Notes on a nanobody against a prolyl isomerase from Thermoactinomycetaceae

The site is awkward because it asks for two kinds of chemistry at once. Part of it is a strand edge with greasy side chains, which want to be covered by something nonpolar. Around that lie loops and strand ends that carry several acids, along with a histidine, an arginine and polar groups, which want partners of the right charge. A binder has to bury the first without leaving the second unanswered. The target is a peptidyl-prolyl cis-trans isomerase, an enzyme class that speeds rotation about the peptide bond before proline. The binder is a nanobody, a single antibody domain that reaches its target mostly through three loops, CDR1 to CDR3. Every structure and every binding outcome in these notes is computed by a prediction model; nothing here is measured.

Target sequence: MEAIILITGKVNHTVTLDPTLWIFDERRFEMKEYFPDIDGLGMEFAPFLAHAEPQVDADHVVLHQQDGTQIPLSLKAAQQAILQFAEQGKPIGSDGPALFYLNDGSHRNQPIGSIRKVEVK
Starting binder sequence: DVQLVESGGGLVQAGGSLGLSCAASGTTIRDALMGWYRQAPGKQREMVATSAGDGDIIYADSAKGRFTISRDNAKNTVYLQMNSLKPEDTAVYYCNYKDVRSRYDSADYWGQGTQVTVSS

Predicted complex (target, then binder):
């Protein structure tokens, strides 16, 4: 079951994200607040990253996808990211459990799916 | 079909410099996450530097202060300038293209590699 995402690496605490619990999280929001054309529910990534407590020498993150693909992102990009966990009233399908949206103005509606781990480096 | 062709590798003495190029065809690099990676014999491939379409650049600790990644979107080419080379930099250097704009399509392309050998 690929229902979780790990935050690990140069952190003080490994954090497990379970997007199936986010429907009960008061911090959830409508995706339309950030992306007007996207219907669904989301969470900001920054609070989860902060909970892991990146070490002082942390420089960037690497997103690890299910197929082994690794995507480096700056800490700034990661801290601005939005995670969509529901679409059309349902959990994210086979490319879930969450969709990672970069909020940088250049790729706003092009999410990255199938993430299993965010490694702080 | 996407193709990445690296050039510029060779033999150089420690302390020297090399410039690598990676010419892309079959796609534009404008919005892609472009990268240089390297693999020494018996070691895992490691990231050296990446350049995102939005201008975001990341360097490995081993490259900071010595290597510079740059891109020329008009020539569809990405570069790696390597200065103050050390024998530890000896590796095959690979160009990488990732299309991070697609939810369903994991576009991840690699060049054939170019050998860099730094003699002591």
């Amino acid at each position: 079951m690929e229902a979780i995402i790990l935050i690990t690496g140069k952190v003080n605490h490994t954090v497990t994200l379970d997007p199936t619990l986010w429907i009960f999280d008061e911090r959830r929001f409508e995706m339309k607040e950030y992306f007007p054309d996207i219907d669904g529910l989301g969470m900001e990534f920054a609070p989860f990253l902060a909970h892991a407590e990146p070490q002082v020498d942390a420089d960037h993150v690497v997103l690890h996808q299910q197929d082994g693909t690794q995507i480096p992102l700056s800490l700034k990009a990661a801290q601005q990211a939005i995670l969509q966990f529901a679409e059309q009233g349902k959990p994210i399908g086979s490319d879930g459990p969450a969709l990672f949206y970069l909020n940088d103005g250049s790729h706003r509606n092009q999410p990255i799916g199938s993430i299993r781990k965010v490694e702080v480096k | 079909d996407v193709q990445l062709v690296e050039s510029g590798g060779g033999l150089v003495q420690a302390g020297g410099s090399l410039g690598l190029s990676c010419a892309a065809s079959g796609t534009t690099i404008r919005d892609a996450l472009m990268g240089w990676y390297r693999q020494a014999p018996g070691k895992q491939r490691e990231m050296v530097a990446t350049s995102a379409g939005d201008g975001d650049i990341i360097y490995a600790d081993s490259a900071k202060g010595r290597f510079t990644i740059s891109r020329d979107n008009a020539k569809n080419t990405v570069y790696l300038q390597m200065n103050s080379l050390k024998p530890e930099d000896t590796a095959v250097y690979y160009c990488n293209y990732k299309d991070v704009r697609s939810r369903y399509d994991s576009a991840d392309y690699w060049g054939q590699g170019t050998q860099v050998t730094v003699s002591s």

Numbering runs sequentially along each chain, so the binder's numbers do not follow an antibody scheme. In the starting model, binder I58 in CDR2 covers target H60, P72 and L73, and T50 rests against P72. Binder D56 hydrogen-bonds to S74, and framework K64 pairs with D59. From CDR3, K98 and V100 lie along T69 and I71, while R103 forms salt bridges with E87 and D95. One feature looks uncomfortable: binder D54 sits close to target D104, acid facing acid. This design is the first running best.

The first round pairs two mutations, D54Q in CDR2 and D108R in CDR3, written D54→Q and D108→R. D54 is the acid near target D104, and D108 has only marginal contact with T69. Applied to this binder, the pair is predicted to be strongly detrimental to binding the target, so the running best stands. The modelled pose is too uncertain to read new contacts from. Removing the like charge at 54 does not rescue the pair, and the two effects cannot be separated.

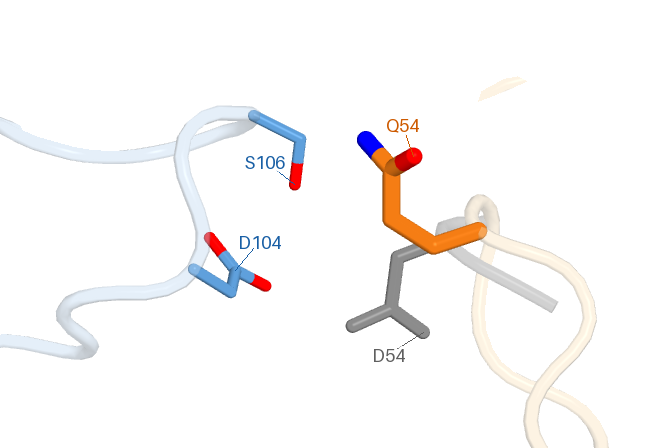
Close-up of D54→Q laid onto the earlier design's pose, with the old side chain in gray, the new one in orange and target residues D104 and S106 in blue. Only one of the repeated predictions is pictured each time, with dashes for its possible hydrogen bonds; only those that persist from model to model count as bonds in the text.

The next round makes one mutation, L33→S, in CDR1. L33 lies at the edge of the interface, with slight contact to target I71 and P72. Carrying it, the binder is predicted to attach to the target less firmly than the running best, which is kept. S33 has no lasting contact with the target. A likely reason is that a small polar side chain offers little to a nonpolar patch.

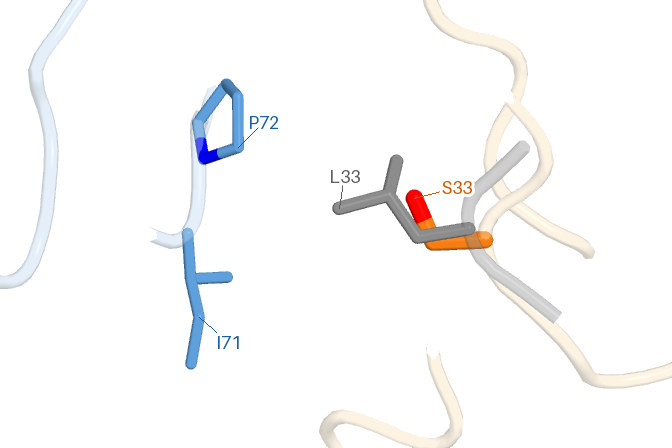
Close-up of L33→S near target I71 and P72.

Now R101→E, in CDR3. R101 lies against target H107 and Q110. The mutation is expected to lower affinity for the target, and the running best is unchanged. E101 still touches both residues and even gains a hydrogen bond to H107, so the local contacts do not explain the loss. Reversing the charge on a target surface rich in acids may be part of it.

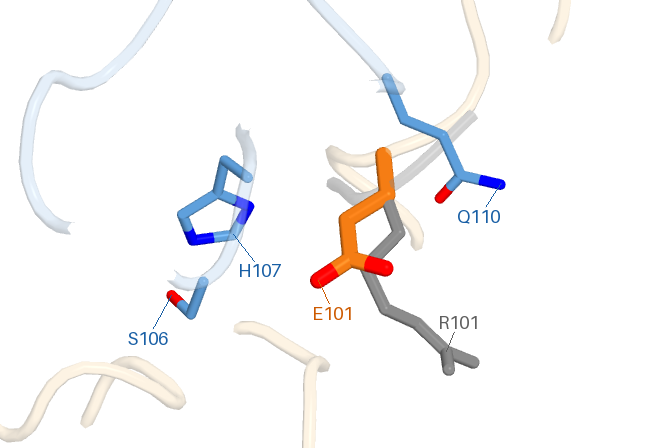
Close-up of R101→E with target S106, H107 and Q110.

This round combines D31→N in CDR1 with D108→W in CDR3. Both old residues are peripheral: D31 grazes target H107, and D108 grazes T69. With both in place, this binder is predicted to bind the target much less tightly than the running best, and neither is kept. No dependable pose emerges, so the contacts give no reason. Position 108 has now appeared in two failed pairs, as arginine and as tryptophan, but never alone.

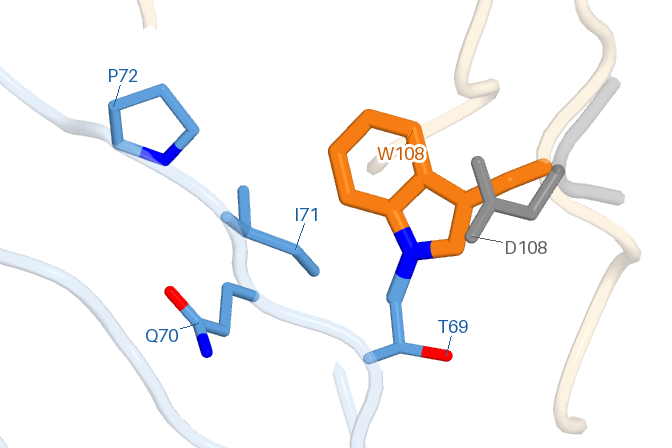
Close-up of D108→W with target T69, Q70, I71 and P72.

Back to CDR1 with L33→I, a swap between two nonpolar side chains of the same size. L33 again starts from its light contact with target I71 and P72. The predicted effect on binding is null, or close to it, and the running best keeps its leucine. I33 makes the same light contact with the same two residues. The likely reading is that this spot wants something nonpolar and is relaxed about its shape.

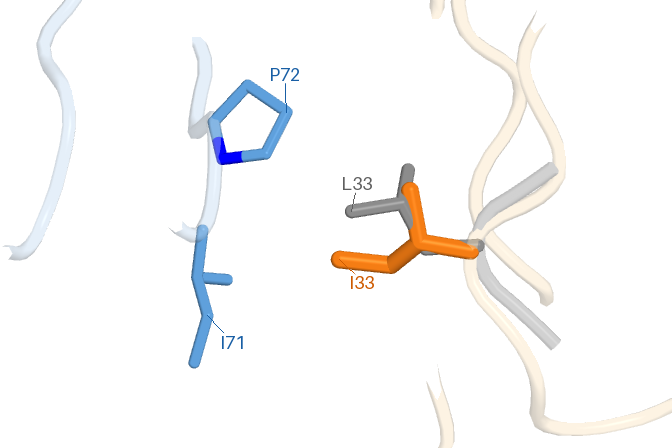
Close-up of L33→I near target I71 and P72.

The next mutation is I58→V, at the CDR2 position that covers target H60, P72 and L73. It trims the side chain by one carbon. The predicted effect on binding is favorable, so V58 is carried forward in a new running best. V58 keeps all three neighbors and adds S74, and L33 now settles against I71, though K98 loses its hydrogen bond to the backbone of Q70. The shorter side chain may simply fit better here, but the shifts are too small to prove it.

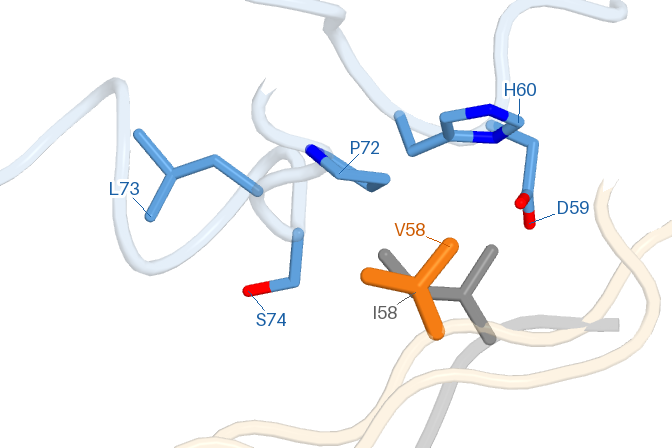
Close-up of I58→V with target D59, H60, P72, L73 and S74.

On this new background, L33→I returns together with Y104→W in CDR3. L33 now rests against target I71, and Y104 lies against D95. Applied to this binder, the pair is predicted to be detrimental to binding the target, and the running best stays. W104 still covers D95, but I33 has a weaker hold on I71, and R103 no longer lies flat against D95. The bulkier aromatic ring may be disturbing its arginine neighbor, though the pair leaves that open.

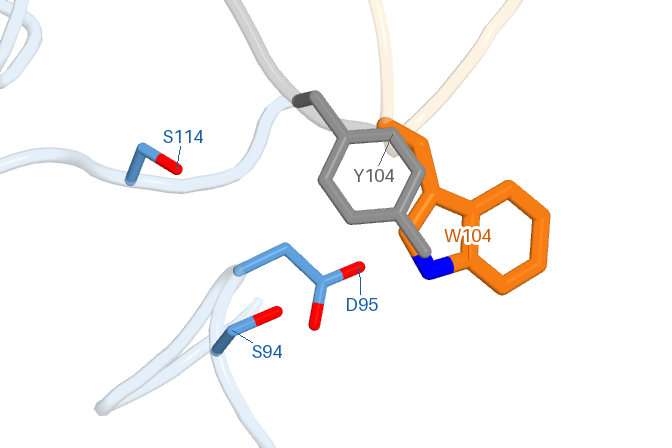
Close-up of Y104→W with target S94, D95 and S114.

Two CDR3 mutations come next, K98→A and D105→F. K98 lies along target T69, while D105 has no stable partner on the target. Carrying both, the binder is predicted to attach to the target far less firmly, so both are dropped. The pose is not reliable enough to show what replaces the lost contacts. Alanine cannot supply lysine's charge or its reach, and phenylalanine exposes a greasy ring; either could be to blame.

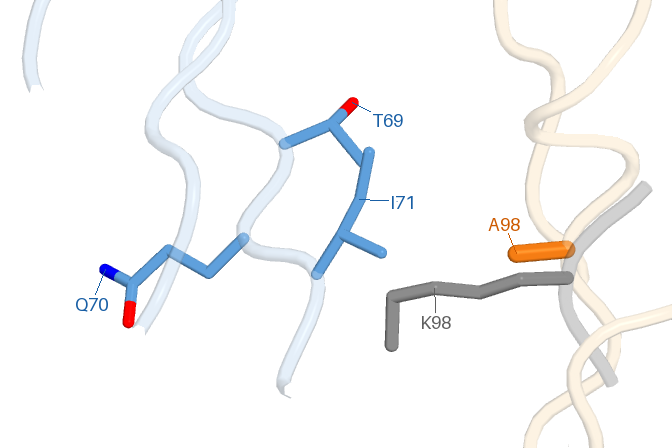
Close-up of K98→A with target T69, Q70 and I71.

This round changes CDR2 twice, D54→Y and I57→L. D54 still crowds target D104 with a like charge, and I57 only brushes S74. The pair is expected to lower affinity for the target, leaving the running best in place. Y54 gains contact with L102 and keeps D104, while L57 sits much as I57 did. Losing the like charge and adding contact is evidently not enough here; a large aromatic ring may be a poor fit beside an acid.

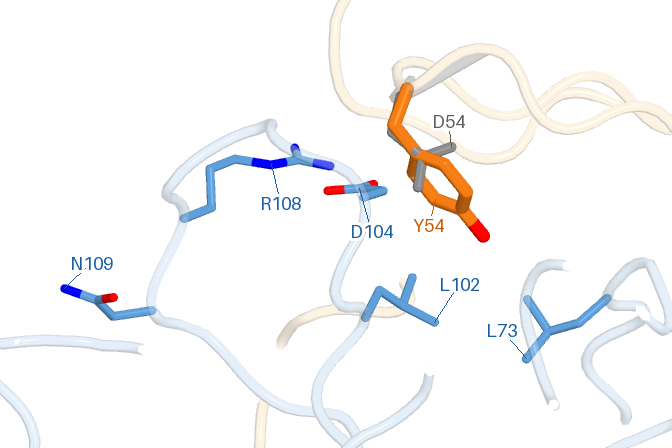
Close-up of D54→Y with target L73, L102, D104, R108 and N109.

Next come D56→W in CDR2 and D105→R in CDR3. D56 hydrogen-bonds to both the side chain and the backbone of target S74, and D105 has no steady partner. With the two together, this binder is predicted to bind the target much less tightly, and the running best remains. The new contacts look generous: W56 spreads over L73, S74, A77 and L102, and R105 forms a salt bridge with D67. But the hydrogen bonds to S74 are gone, and V58 slips off P72. More surface seems not to pay for the lost polar pairing, if position 56 is the cause.

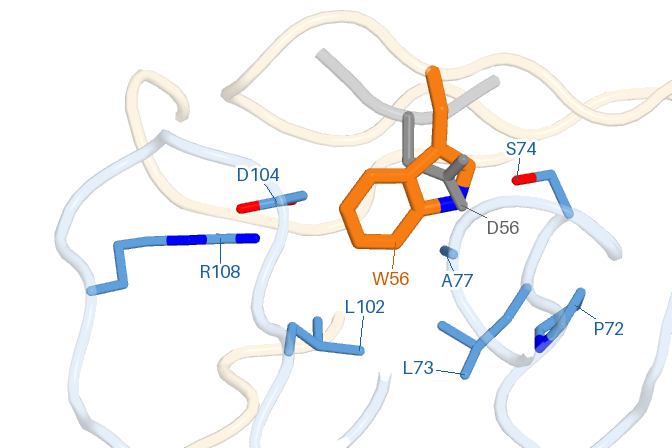
Close-up of D56→W with target P72, L73, S74, A77, L102, D104 and R108.

Position 56 changes again, this time as D56→L alongside L33→Y. D56 holds target S74 through hydrogen bonds, and L33 rests on I71. The predicted effect on binding is strongly unfavorable, and neither mutation is kept. The model settles on no trustworthy pose. Leucine cannot hydrogen-bond through its side chain, which fits a loss at S74, but Y33 may contribute too.

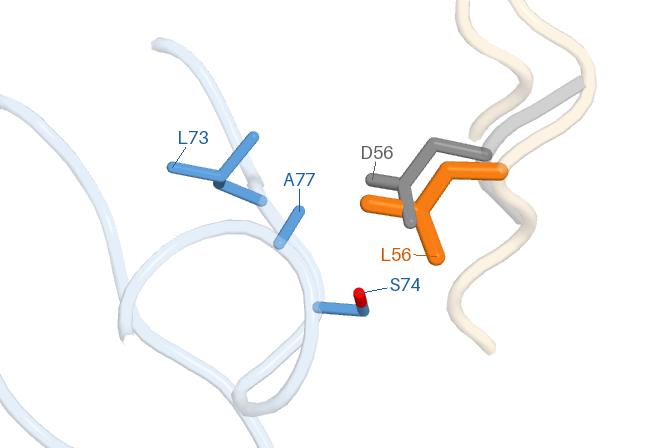
Close-up of D56→L laid onto the earlier design's pose, with target L73, S74 and A77.

Two conservative CDR3 mutations follow, V100→I and S106→T. V100 covers target I71, and S106 hydrogen-bonds to Q65. Applied to this binder, the pair is predicted to be beneficial for binding the target, and both residues enter the new running best. I100 keeps I71 and reaches I112 as well, while T106 keeps the hydrogen bond to Q65. L33 loses I71 and V58 loses P72 in exchange. The extra nonpolar contact from I100 is a plausible reason, but S106→T is not tested separately.

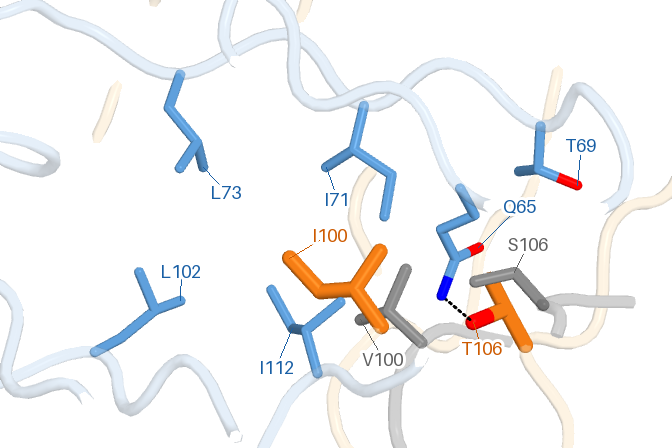
Close-up of V100→I and S106→T with target Q65, T69, I71, L73, L102 and I112.

Now two CDR3 arginines change together, R101→T and R103→T. R101 forms a salt bridge with target D104. R103 forms salt bridges with E87 and D95, lies against D95, L99 and P111, and shares a backbone-to-backbone hydrogen bond with P111. Carrying both threonines, the binder is predicted to attach to the target far less firmly, so the arginines stay. No usable pose is left. Threonine has no charge to offer the acids, which probably matters at one site or both.

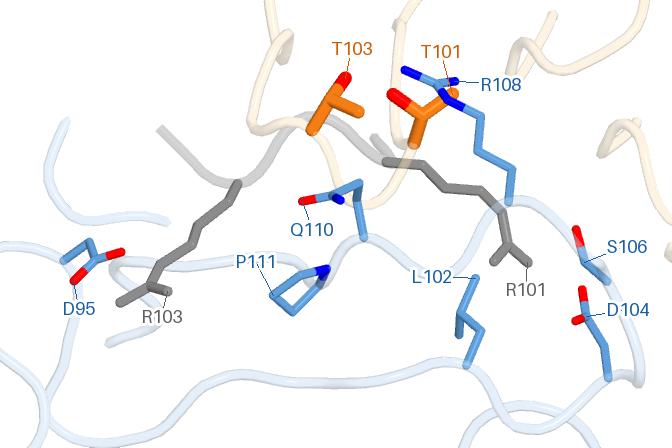
Close-up of R101→T and R103→T laid onto the earlier design's pose, with target D95, L102, D104, S106, R108, Q110 and P111.

The next round takes one of those positions alone, with R103→F. The old residue is the same arginine, bridging target E87 and D95 and resting on L99 and P111. The mutation is expected to lower affinity for the target by a large margin, and R103 is kept. Again the pose cannot be trusted. Phenylalanine is nonpolar and could suit L99 or P111, but it leaves two acids without a positive partner, the likeliest reason for the drop.

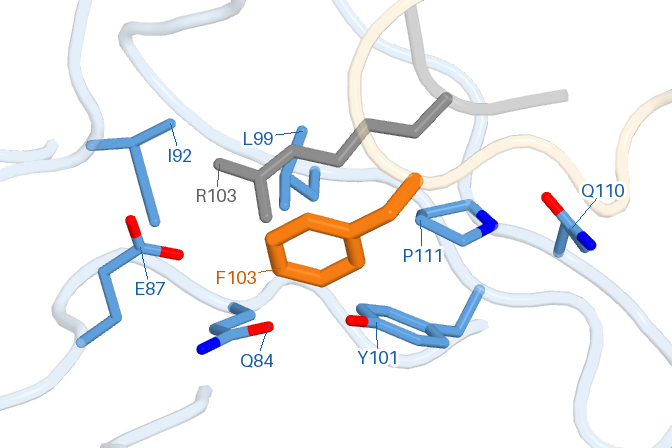
Close-up of R103→F with target Q84, E87, I92, L99, Y101, Q110 and P111.

Here R103→W is joined by Y104→K. R103 makes the contacts just described, and Y104 lies against target D95. With both changes, this binder is predicted to bind the target much less tightly than the running best, which holds. W103 finds no stable place on the target. K104 still rests on D95, and T106 picks up T69, but a lysine next door does not make up for the missing arginine.

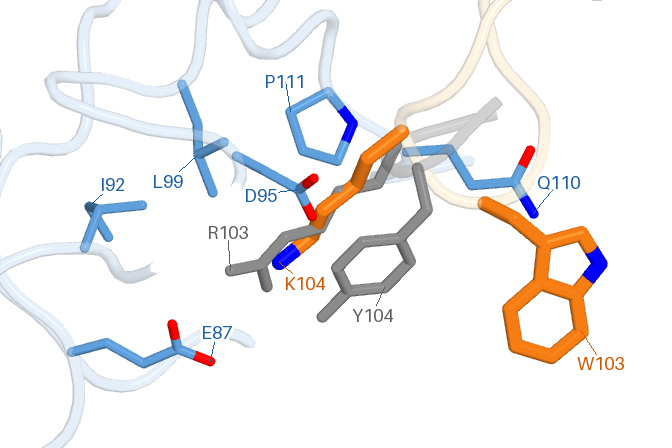
Close-up of R103→W and Y104→K with target E87, I92, D95, L99, Q110 and P111.

This round pairs D56→H in CDR2 with R101→I in CDR3. D56 hydrogen-bonds to the side chain and backbone of target S74, and R101 bridges to D104. The predicted effect on binding is strongly unfavorable, so both old residues remain. The pose is again unclear. Isoleucine cannot answer the charge of D104, and histidine is a different shape and charge from aspartate; the pair does not show which matters more.

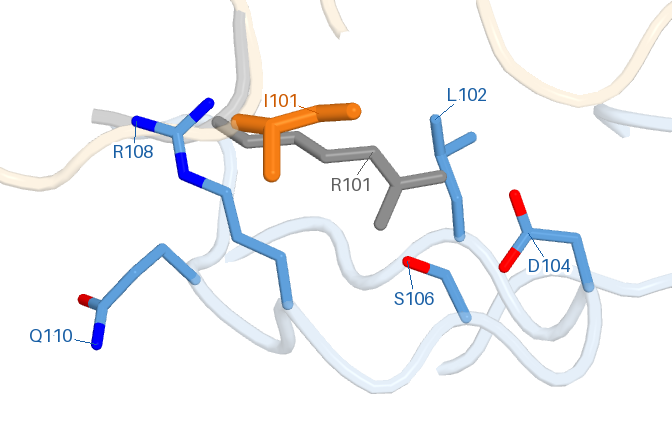
Close-up of R101→I laid onto the earlier design's pose, with target L102, D104, S106, R108 and Q110.

At the end of CDR2 comes Y59→V. Y59 has only passing contact with target D59 and H60. The mutation is expected to leave affinity for the target about where it was, and the running best keeps its tyrosine. V59 still grazes D59 but no longer reaches H60. A side chain that does so little at the interface probably has little to lose.

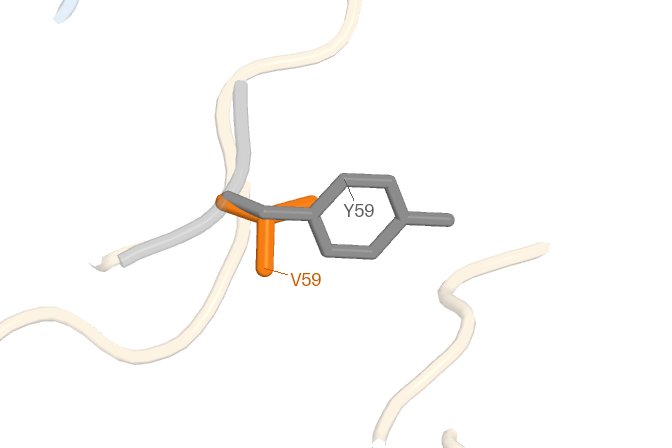
Close-up of Y59→V, with no target residue close enough to be drawn.

Two CDR2 mutations come together next, D54→N and V58→I. D54 is still the acid crowding target D104, and V58 covers H60, L73 and S74. Applied to this binder, the pair is predicted to be beneficial for binding the target, and both residues are carried into the new running best. N54 now hydrogen-bonds to D104, and I58 regains P72 while keeping its other neighbors. Swapping a like-charge clash for a hydrogen bond is a likely reason. Still, I58 is the starting residue, which valine once bettered on another background, so the two contributions stay unresolved.

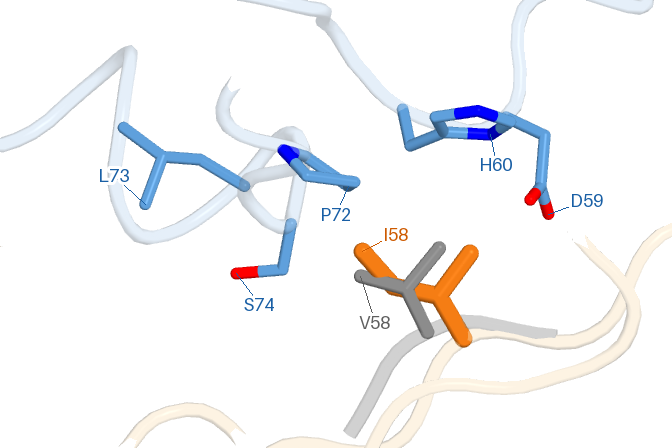
Close-up of V58→I with target D59, H60, P72, L73 and S74.

That last running best is the overall best, and it is predicted to bind far better than the start. It differs from the starting design at three positions, as D54→N, V100→I and S106→T, since position 58 has gone to valine and back.

Final binder sequence: DVQLVESGGGLVQAGGSLGLSCAASGTTIRDALMGWYRQAPGKQREMVATSAGNGDIIYADSAKGRFTISRDNAKNTVYLQMNSLKPEDTAVYYCNYKDIRSRYDTADYWGQGTQVTVSS

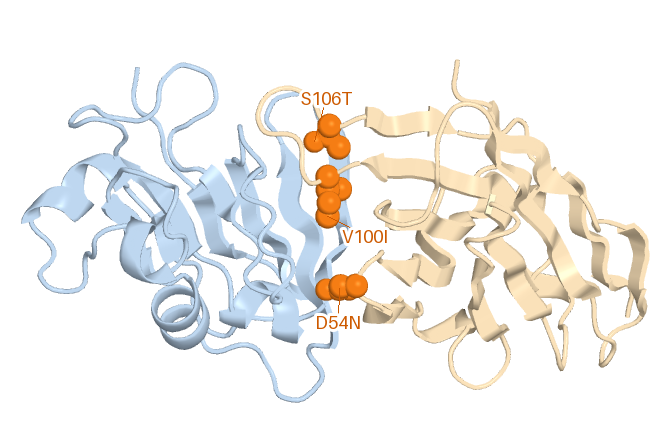
The whole final complex, with the target in pale blue, the binder in pale orange and the side chains that differ from the start as orange spheres.

What does this target want from a binder? The predictions most clearly favor arginine at binder position 103, where it meets target E87 and D95. Phenylalanine alone costs a great deal there, and threonine and tryptophan fail in pairs. Position 101 also favors arginine: glutamate alone is worse, and in the final model R101 pairs with D104.

The nonpolar strip around I71, P72 and L73 favors compact nonpolar side chains. Isoleucine at 100 reaches I71 and I112, and either valine or isoleucine serves at 58, with the better choice apparently depending on the surroundings. Position 33 tolerates leucine or isoleucine but not serine.

Small polar groups have their own places. Aspartate at 56 holds S74, and its tryptophan, leucine and histidine replacements all sit in pairs that do much worse. Threonine at 106 keeps Q65. Asparagine at 54 suits D104 better than aspartate seems to, though glutamine and tyrosine, also uncharged, appear in losing pairs, so removing the charge is not a sufficient rule. Lysine at 98 looks worth keeping, on the evidence of one pair.

What the predictions advise against is leaving the target's acids without a positive or hydrogen-bonding partner, and trading a specific polar contact for a large greasy surface. Where mutations were tried only together, the lesson is a lead to test one change at a time.